# Nanobody edits against an Oceanispirochaeta RNA-binding protein

This site on an RNA-binding protein from Oceanispirochaeta mixes acidic side chains with aliphatic and aromatic ones. A binder must cover the nonpolar surface without stripping water from charged groups that it cannot pair. The binder here is a nanobody (VHH). All structures and changes in binding described are computed predictions, not measurements.

Target sequence: MMNMSLLWKGVCSMSETTVQDVYLGNLSYDISDEDLYEILEQFGPVTDVNHIQKKGIAYVKFAQEEDAEMAIKSLEGVPFLGRKLIMDWAKPKKMSTRK

Starting nanobody: QVQLVESGGGLVQPGGSLRLSCAASGSSIENKPMGWYRQAPGKQRELVAHIIHKYLALYADSVKGRFTISRDNAKNTVYLQMNSLKPEDTAVYYCNEVERGYGGYRRGEARAGDSWGQGTQVTVSS

Modelled complex:
Amino acid sequence: MMNMSLLWKGVCSMSETTVQDVYLGNLSYDISDEDLYEILEQFGPVTDVNHIQKKGIAYVKFAQEEDAEMAIKSLEGVPFLGRKLIMDWAKPKKMSTRK
Amino acid sequence: QVQLVESGGGLVQPGGSLRLSCAASGSSIENKPMGWYRQAPGKQRELVAHIIHKYLALYADSVKGRFTISRDNAKNTVYLQMNSLKPEDTAVYYCNEVERGYGGYRRGEARAGDSWGQGTQVTVSS
Repeated sequence: MMNMSLLWKGVCSMSETTVQDVYLGNLSYDISDEDLYEILEQFGPVTDVNHIQKKGIAYVKFAQEEDAEMAIKSLEGVPFLGRKLIMDWAKPKKMSTRK
Repeated sequence: QVQLVESGGGLVQPGGSLRLSCAASGSSIENKPMGWYRQAPGKQRELVAHIIHKYLALYADSVKGRFTISRDNAKNTVYLQMNSLKPEDTAVYYCNEVERGYGGYRRGEARAGDSWGQGTQVTVSS
């Protein structure tokens, strides 16, 4: 007695839309996208870096949530070119830009 | 094949300072994730400082704010400046390449596995 709708519901509820970006702040303005990739990929595959260099912030996607957790734990508050790195889970993007 | 020679250890009083050197030969250590490890008698070797990137180093909680790792690529040498030394810092100190791409720096895993130098003894005694 296998219900195909239950199998589909189970698969669909493991959403690909719940992977949060990782926020990086207080970055030195001298940091390049290449620097960010080199640092972050030490923790695992990085699928995207959105670096807003003039604001000293970046939003980063890891392929695996566990790697992102490790990066946040390891890098939060670490001195980086004389500034303490801010690193945490990013807020949901769709609520912040009502235009 | 890289050879690593540690030096600069010694006997110091609590609160003292030492600077360790790790001279590499046979291969360049430029852009490699180099680290300092220590091993106290009867304990496992642990990673205490790690250059993860040209501008960024990570430290074990027990040494944060007291130890500073640095690199001089022209001399093919890595340094560990140790300040405010405590008796619990007593150990043999080794340098090695740190395993990349995994939480190896937290686990103290070196890339070469069992390829270690002689180390340099640091003794902090009142």

Numbering runs sequentially along each chain, without an antibody scheme. At the start, the binder's CDR2 loop lies across target helix residues D35, E38, I39 and L75 and the stretch from V78 to L81. CDR3 reaches target F43, M70 and S74. Every edit is to the binder, and each design is made from and compared with the incumbent, the best design so far.

## CDR2 and the helix and strand surface

The first design combines H53F, E99K and E109G. H53 hydrogen-bonds to target D35 and E38 and rests against D35 and I39, while the two CDR3 glutamates have no lasting contact. Assuming the binder acquires these edits, the complex is predicted to be less stable, so the incumbent stays. No reliable pose emerges. Phenylalanine cannot hydrogen-bond to the carboxylates, a plausible cost, although the CDR3 edits may contribute.

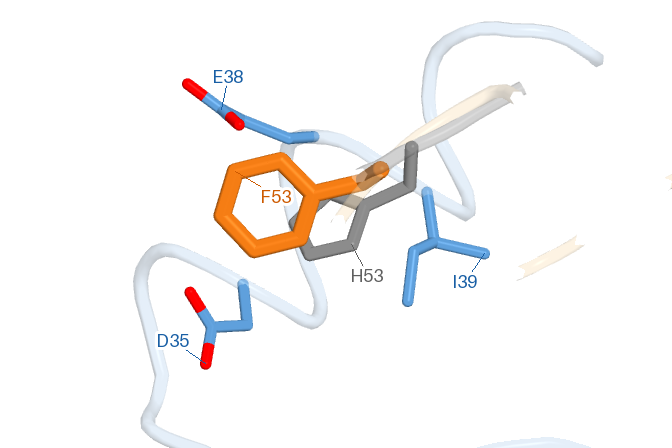
H53F beside target D35, E38 and I39, with the old side chain gray, the new one orange and target residues blue. These views use one predicted model apiece and draw its polar contacts as dashes; the text goes by what most predictions agree on, which may be fewer bonds.

The next design pairs L56N with G101Y. L56 sits on a nonpolar patch formed by target I39, L75, V78 and F80, and G101 in CDR3 grazes target E41 and Q42. The predicted effect on binding is strongly negative, and both edits are dropped. The binder cannot be placed with confidence. Asparagine is near leucine in size, but its amide probably finds little to replace lost water on this patch.

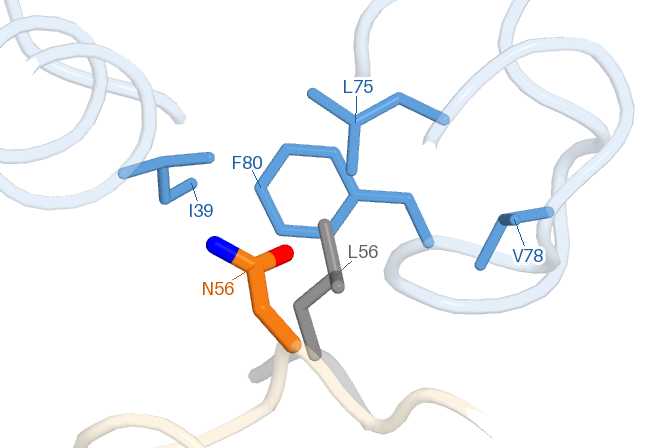
L56N, laid onto the earlier design's pose, with target I39, L75, V78 and F80.

Y55H and L58Y alter the CDR2 contacts flanking L56. Y55 lies against target F80 and L81, and L58 against target L75 and V78. In this mutant, predicted binding is greatly diminished, and the incumbent stands. The new contacts are uncertain. Histidine offers less nonpolar surface than tyrosine, and a ring at position 58 may be too bulky.

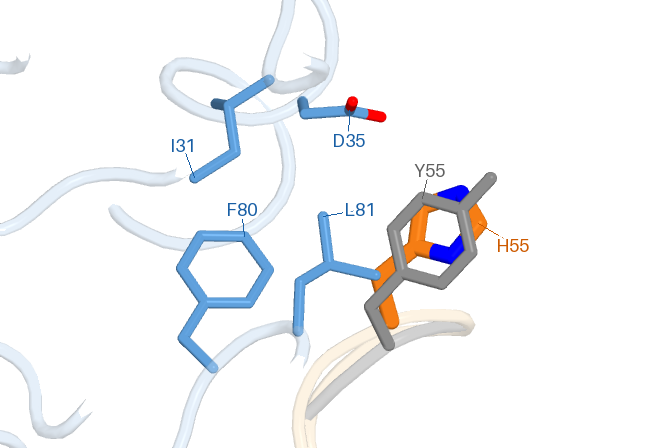
Y55H with target I31, D35, F80 and L81.

Another design carries L56H and Y105F. L56 covers the nonpolar patch, while Y105 in CDR3 contacts target F43 and S74 and hydrogen-bonds to the serine. With these edits, the modelled affinity falls sharply, and neither is kept. No dependable pose results. A polar imidazole probably suits the patch poorly, but its effect cannot be separated here from the loss of the tyrosine hydroxyl.

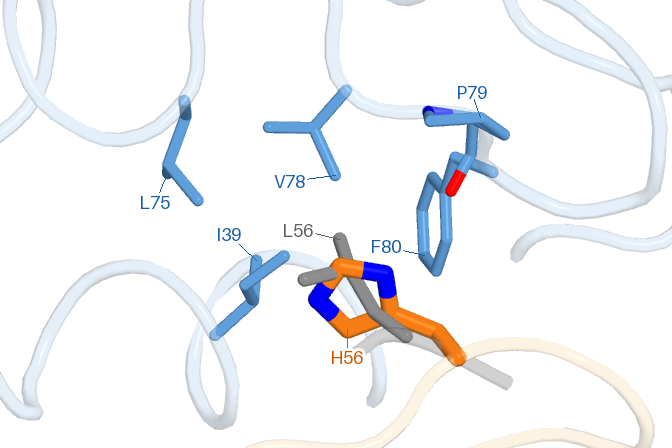
L56H with target I39, L75, V78, P79 and F80.

I52G, Y55H and G101F come together. I52 in CDR2 lightly touches target I39, Q42 and F43; Y55 meets target F80 and L81; G101 skims target E41 and Q42. On evaluation, this binder is predicted to bind more weakly than the incumbent and is set aside. Its placement is unresolved, so contacts offer no explanation. Glycine may loosen CDR2, and histidine again reduces its nonpolar surface.

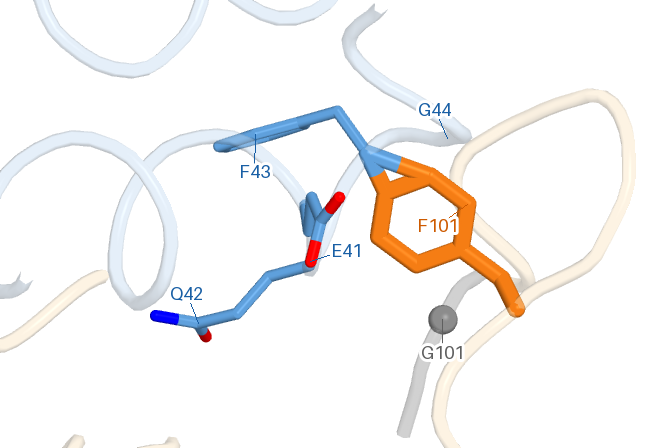
G101F with target E41, Q42, F43 and G44.

The following design contains Y55S, L56T and R100A. Y55 and L56 together cover the nonpolar patch and target L81, whereas R100 in CDR3 only brushes target Q42. These edits likely disfavor complex formation, according to the prediction, and are discarded. Although the pose is uncertain, two small hydroxyl-bearing side chains would be expected to bury less of the patch.

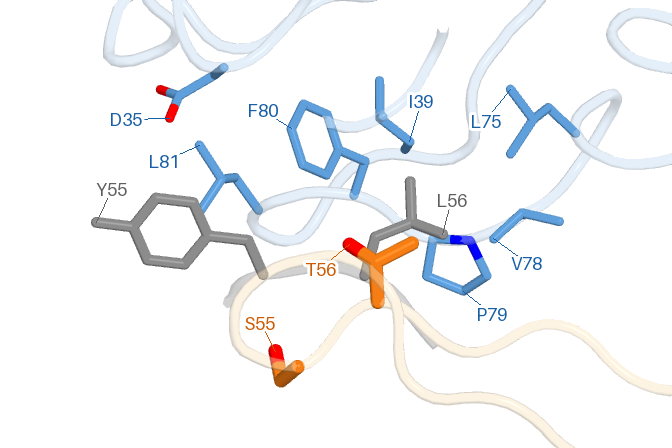
L56T and Y55S with target D35, I39, L75 and V78 through L81.

Y55L and L56R replace the same two CDR2 residues, which share a contact with target F80. Assuming the binder acquires both, the complex is expected to be far less stable, and the starting design remains the incumbent. There is no trustworthy pose. Leucine keeps position 55 nonpolar, so burying arginine's charge in the patch is the likelier liability.

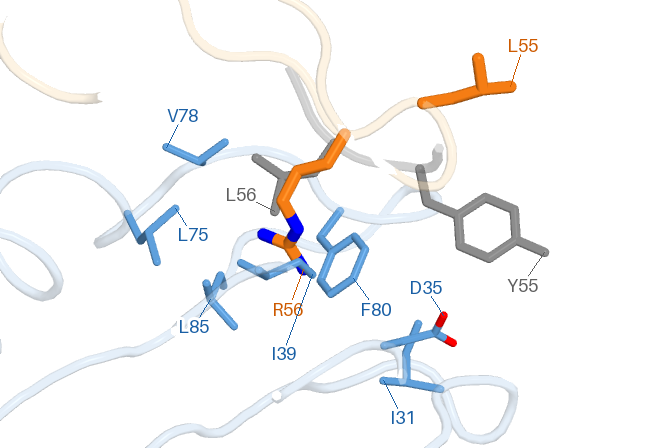
L56R and Y55L, laid onto the earlier design's pose, with target residues including I39, L75, V78 and F80.

## Both loops around target Q42

R100G and Y102L change two CDR3 residues that each make only glancing contact with target Q42. The computed effect on binding is about neutral, and the incumbent is retained. G100 still grazes Q42, and L102 lightly meets target E41, Q42 and G44. Neither original side chain appears to contribute much in this arrangement of the loop.

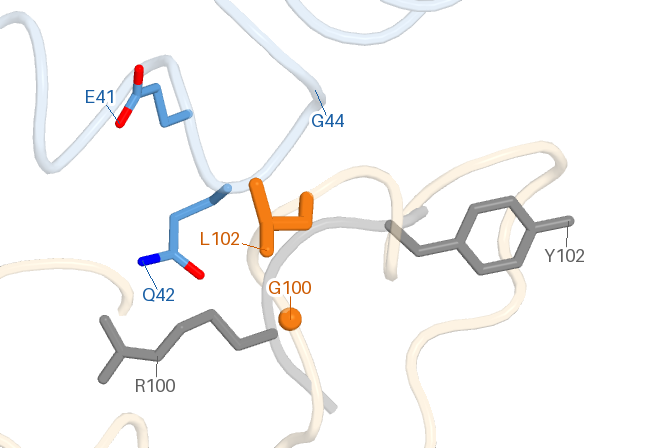
Y102L and R100G, with the old binder laid onto the new pose, beside target E41, Q42 and G44.

I52D and L56G both lie in CDR2, where I52 skims target I39, Q42 and F43 and L56 occupies the nonpolar patch. The mutant's predicted binding is much diminished, and it is not carried forward. Its position on the target is unclear. Glycine removes the leucine side chain entirely, and aspartate may be repelled by the acidic helix.

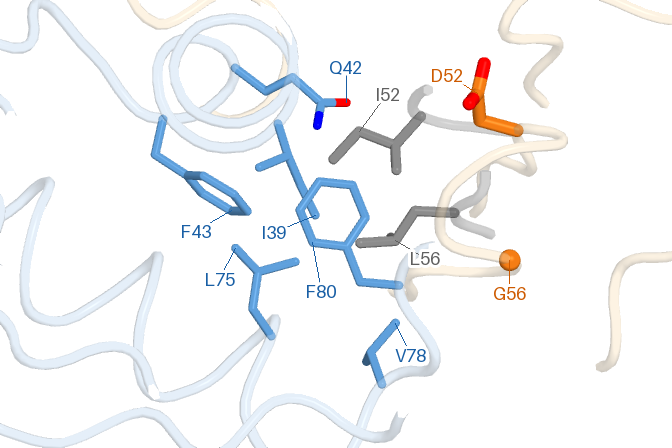
L56G and I52D with target I39, Q42, F43, L75, V78 and F80.

Y55R and G101I replace the ring on target F80 and L81 and the glycine near target E41 and Q42. With this pair, the predicted affinity stays about where it was, and the incumbent holds. R55 forms a salt bridge with target D35 and still contacts L81. I101 makes a backbone-to-backbone hydrogen bond with target Q42 and leans on F43. Binder H50 gains a hydrogen bond to Q42, and binder R100 meets F43 and bonds to its backbone. However, L56 leaves target L75 and V78, and Y105 leaves F43, so the gains probably just offset lost packing.

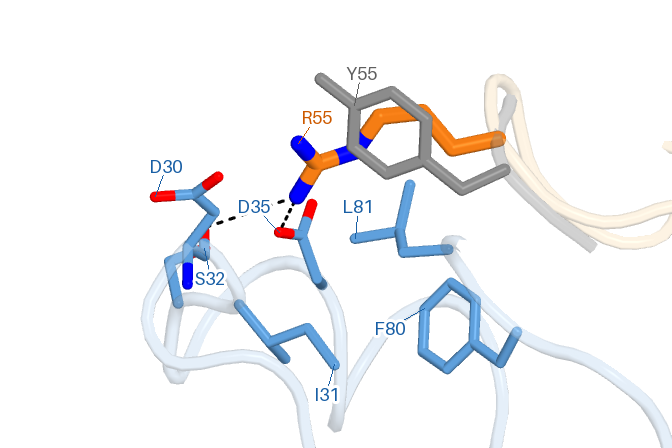
Y55R with target D30, I31, S32, D35, F80 and L81.

## CDR3, CDR2 and the target helices

E99P, Y105F and A110P all fall in CDR3. Of the old residues, only Y105 has steady contacts, with target F43 and S74. When evaluated, this binder is predicted to bind more strongly than the incumbent and replaces it. None of the new residues holds a lasting contact, but binder G103 gains a backbone-to-backbone hydrogen bond with target Q42. Proline restricts the backbone, so the loop may be settling into a shape that presents this bond. No single edit can be credited.

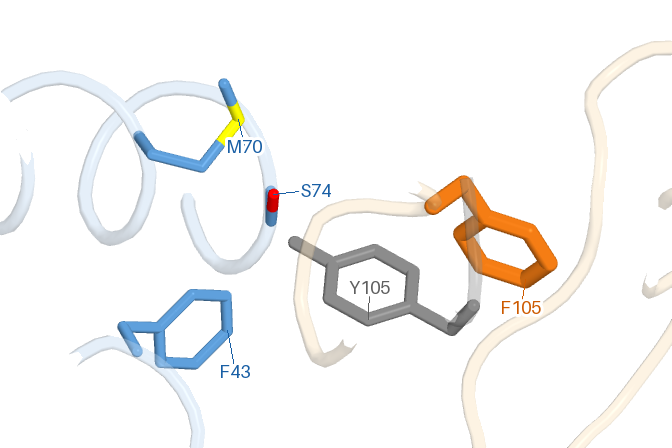
Y105F with target F43, M70 and S74.

A57S and R100K are made on this new incumbent, in which A57 of CDR2 brushes target V78 and R100 now forms a salt bridge with target E41. By prediction, the pair likely favors complex formation, and both edits are carried forward. K100 keeps the salt bridge, S57 has no steady contact, and L56 loses its contact with target I39. These contacts do not explain the gain.

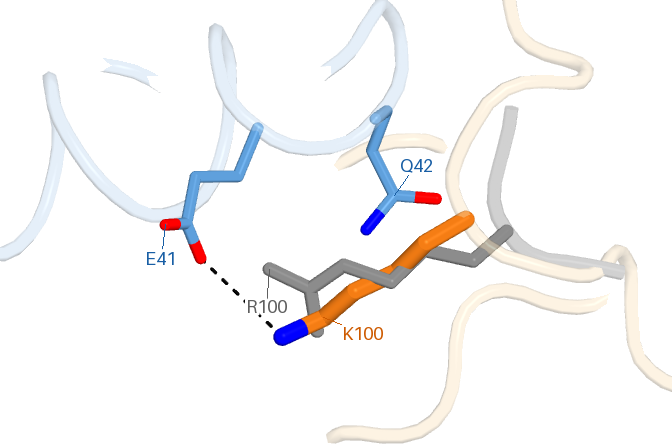
R100K with target E41 and Q42.

The next design combines S57K, G103S and F105L. G103 supplies a backbone hydrogen bond to target Q42, while S57 and F105 have no regular partner. Assuming the binder takes on all three, the modelled complex is far less stable, and the incumbent is unchanged. Yet S103 keeps the bond and presses against Q42, K57 grazes target V78, L105 stays free, and I52 and L56 both gain contact with target I39. The cause of the loss is not apparent from these contacts.

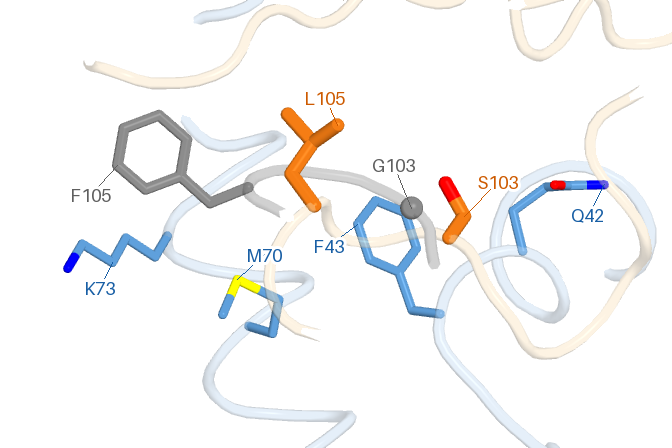
G103S and F105L with target Q42, F43, M70 and K73.

H50S and I52T shrink two CDR2 side chains. H50 just reaches target Q42, and I52 now rests on target Q42 and F43. The predicted effect on binding is roughly neutral, so neither edit is adopted. S50 still grazes Q42, and T52 shifts to target E38. Binder K54 gains a salt bridge with target D35, while H53 gives up D35 and bonds to E38 through its backbone. P33 in CDR1 loses target Q42. The binder seems to exchange one set of contacts for another of similar value.

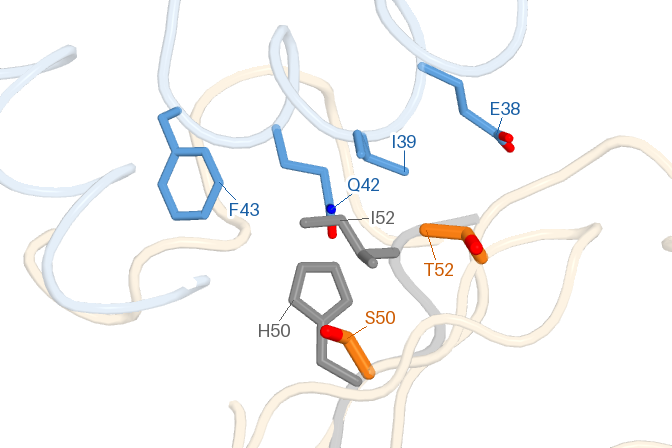
I52T and H50S with target E38, I39, Q42 and F43.

G103A and G108P replace two CDR3 glycines. G103 bonds to the backbone of target Q42, and G108 has no persistent contact. Predicted binding is enhanced in this mutant, which becomes the incumbent. A103 keeps the bond and adds packing against target Q42 and F43. P108 has no steady partner, but neighboring R107 gains a salt bridge with target D67, and L56 recovers target I39. A well-placed methyl group and a stiffer loop may both help.

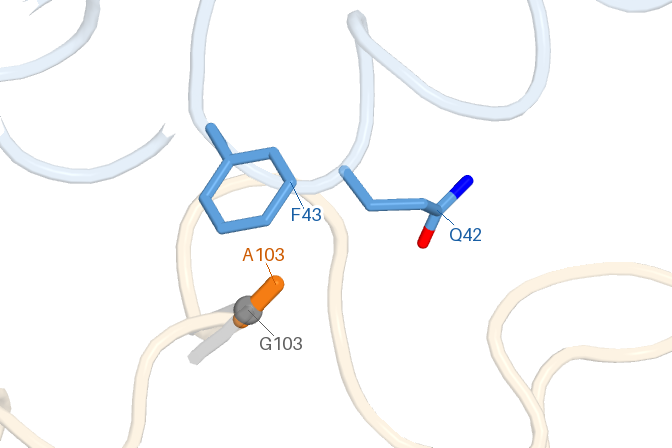
G103A with target Q42 and F43.

I52L and G101S change residues that both meet target Q42. I52 lies against it and target F43, and G101 shares a backbone hydrogen bond with it. With these edits, the predicted affinity falls steeply, and the incumbent stays. L52 keeps both contacts and adds a backbone hydrogen bond to Q42, but S101 only brushes that residue. Binder Y102 loses its backbone bond to Q42, P33 loses contact with it, and K100 loses its salt bridge with target E41. Serine may displace this CDR3 segment, or leucine may shift it indirectly. Size at position 101 is a doubtful explanation by itself, since an earlier design tolerates isoleucine there.

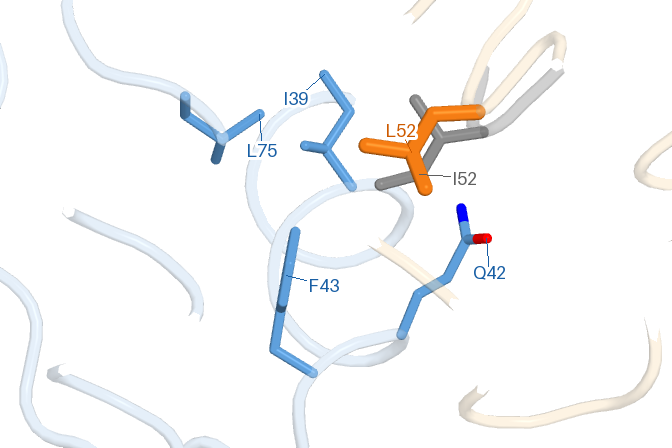
I52L with target I39, Q42, F43 and L75.

## The whole interface

The best design carries A57S, E99P, R100K, G103A, Y105F, G108P and A110P. It is predicted to bind far better than the start, with moderate confidence in the modelled interface.

Final nanobody: QVQLVESGGGLVQPGGSLRLSCAASGSSIENKPMGWYRQAPGKQRELVAHIIHKYLSLYADSVKGRFTISRDNAKNTVYLQMNSLKPEDTAVYYCNEVPKGYAGFRRPEPRAGDSWGQGTQVTVSS

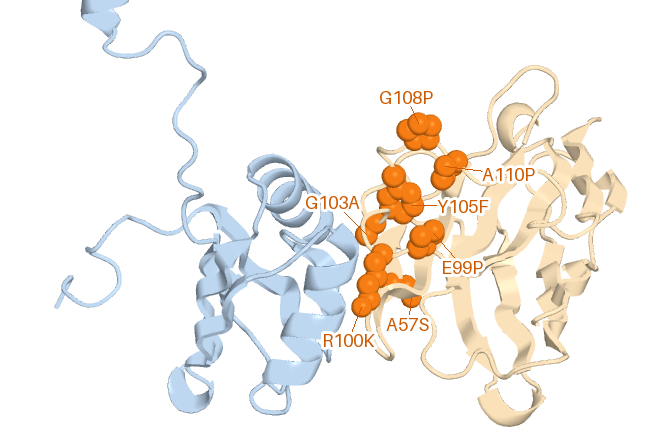
The final complex, with the target pale blue, the binder pale orange and side chains that differ from the start as orange spheres.

The predictions favor a binder whose CDR2 covers the target's nonpolar surface: L56 on I39, L75 and F80, L58 on L75 and V78, and Y55 on F80 and L81. Nearby, H53 offers a hydrogen bond to target D35, and I52 rests on target Q42 and F43. Arginine at 55 and threonine at 52 are tolerated in designs that gain polar contacts.

In CDR3, the predictions favor G101, Y102 and A103 bonding backbone to backbone with target Q42, with a small nonpolar side chain at 103 and prolines at noncontacting positions. Basic side chains pair with the acids, K100 with target E41 and both R106 and R107 with target D67.

The predictions argue against polar, charged or absent side chains at binder position 56. Every such design fares worse, although each carries other edits too. They also argue against edits that pull the CDR3 backbone away from target Q42.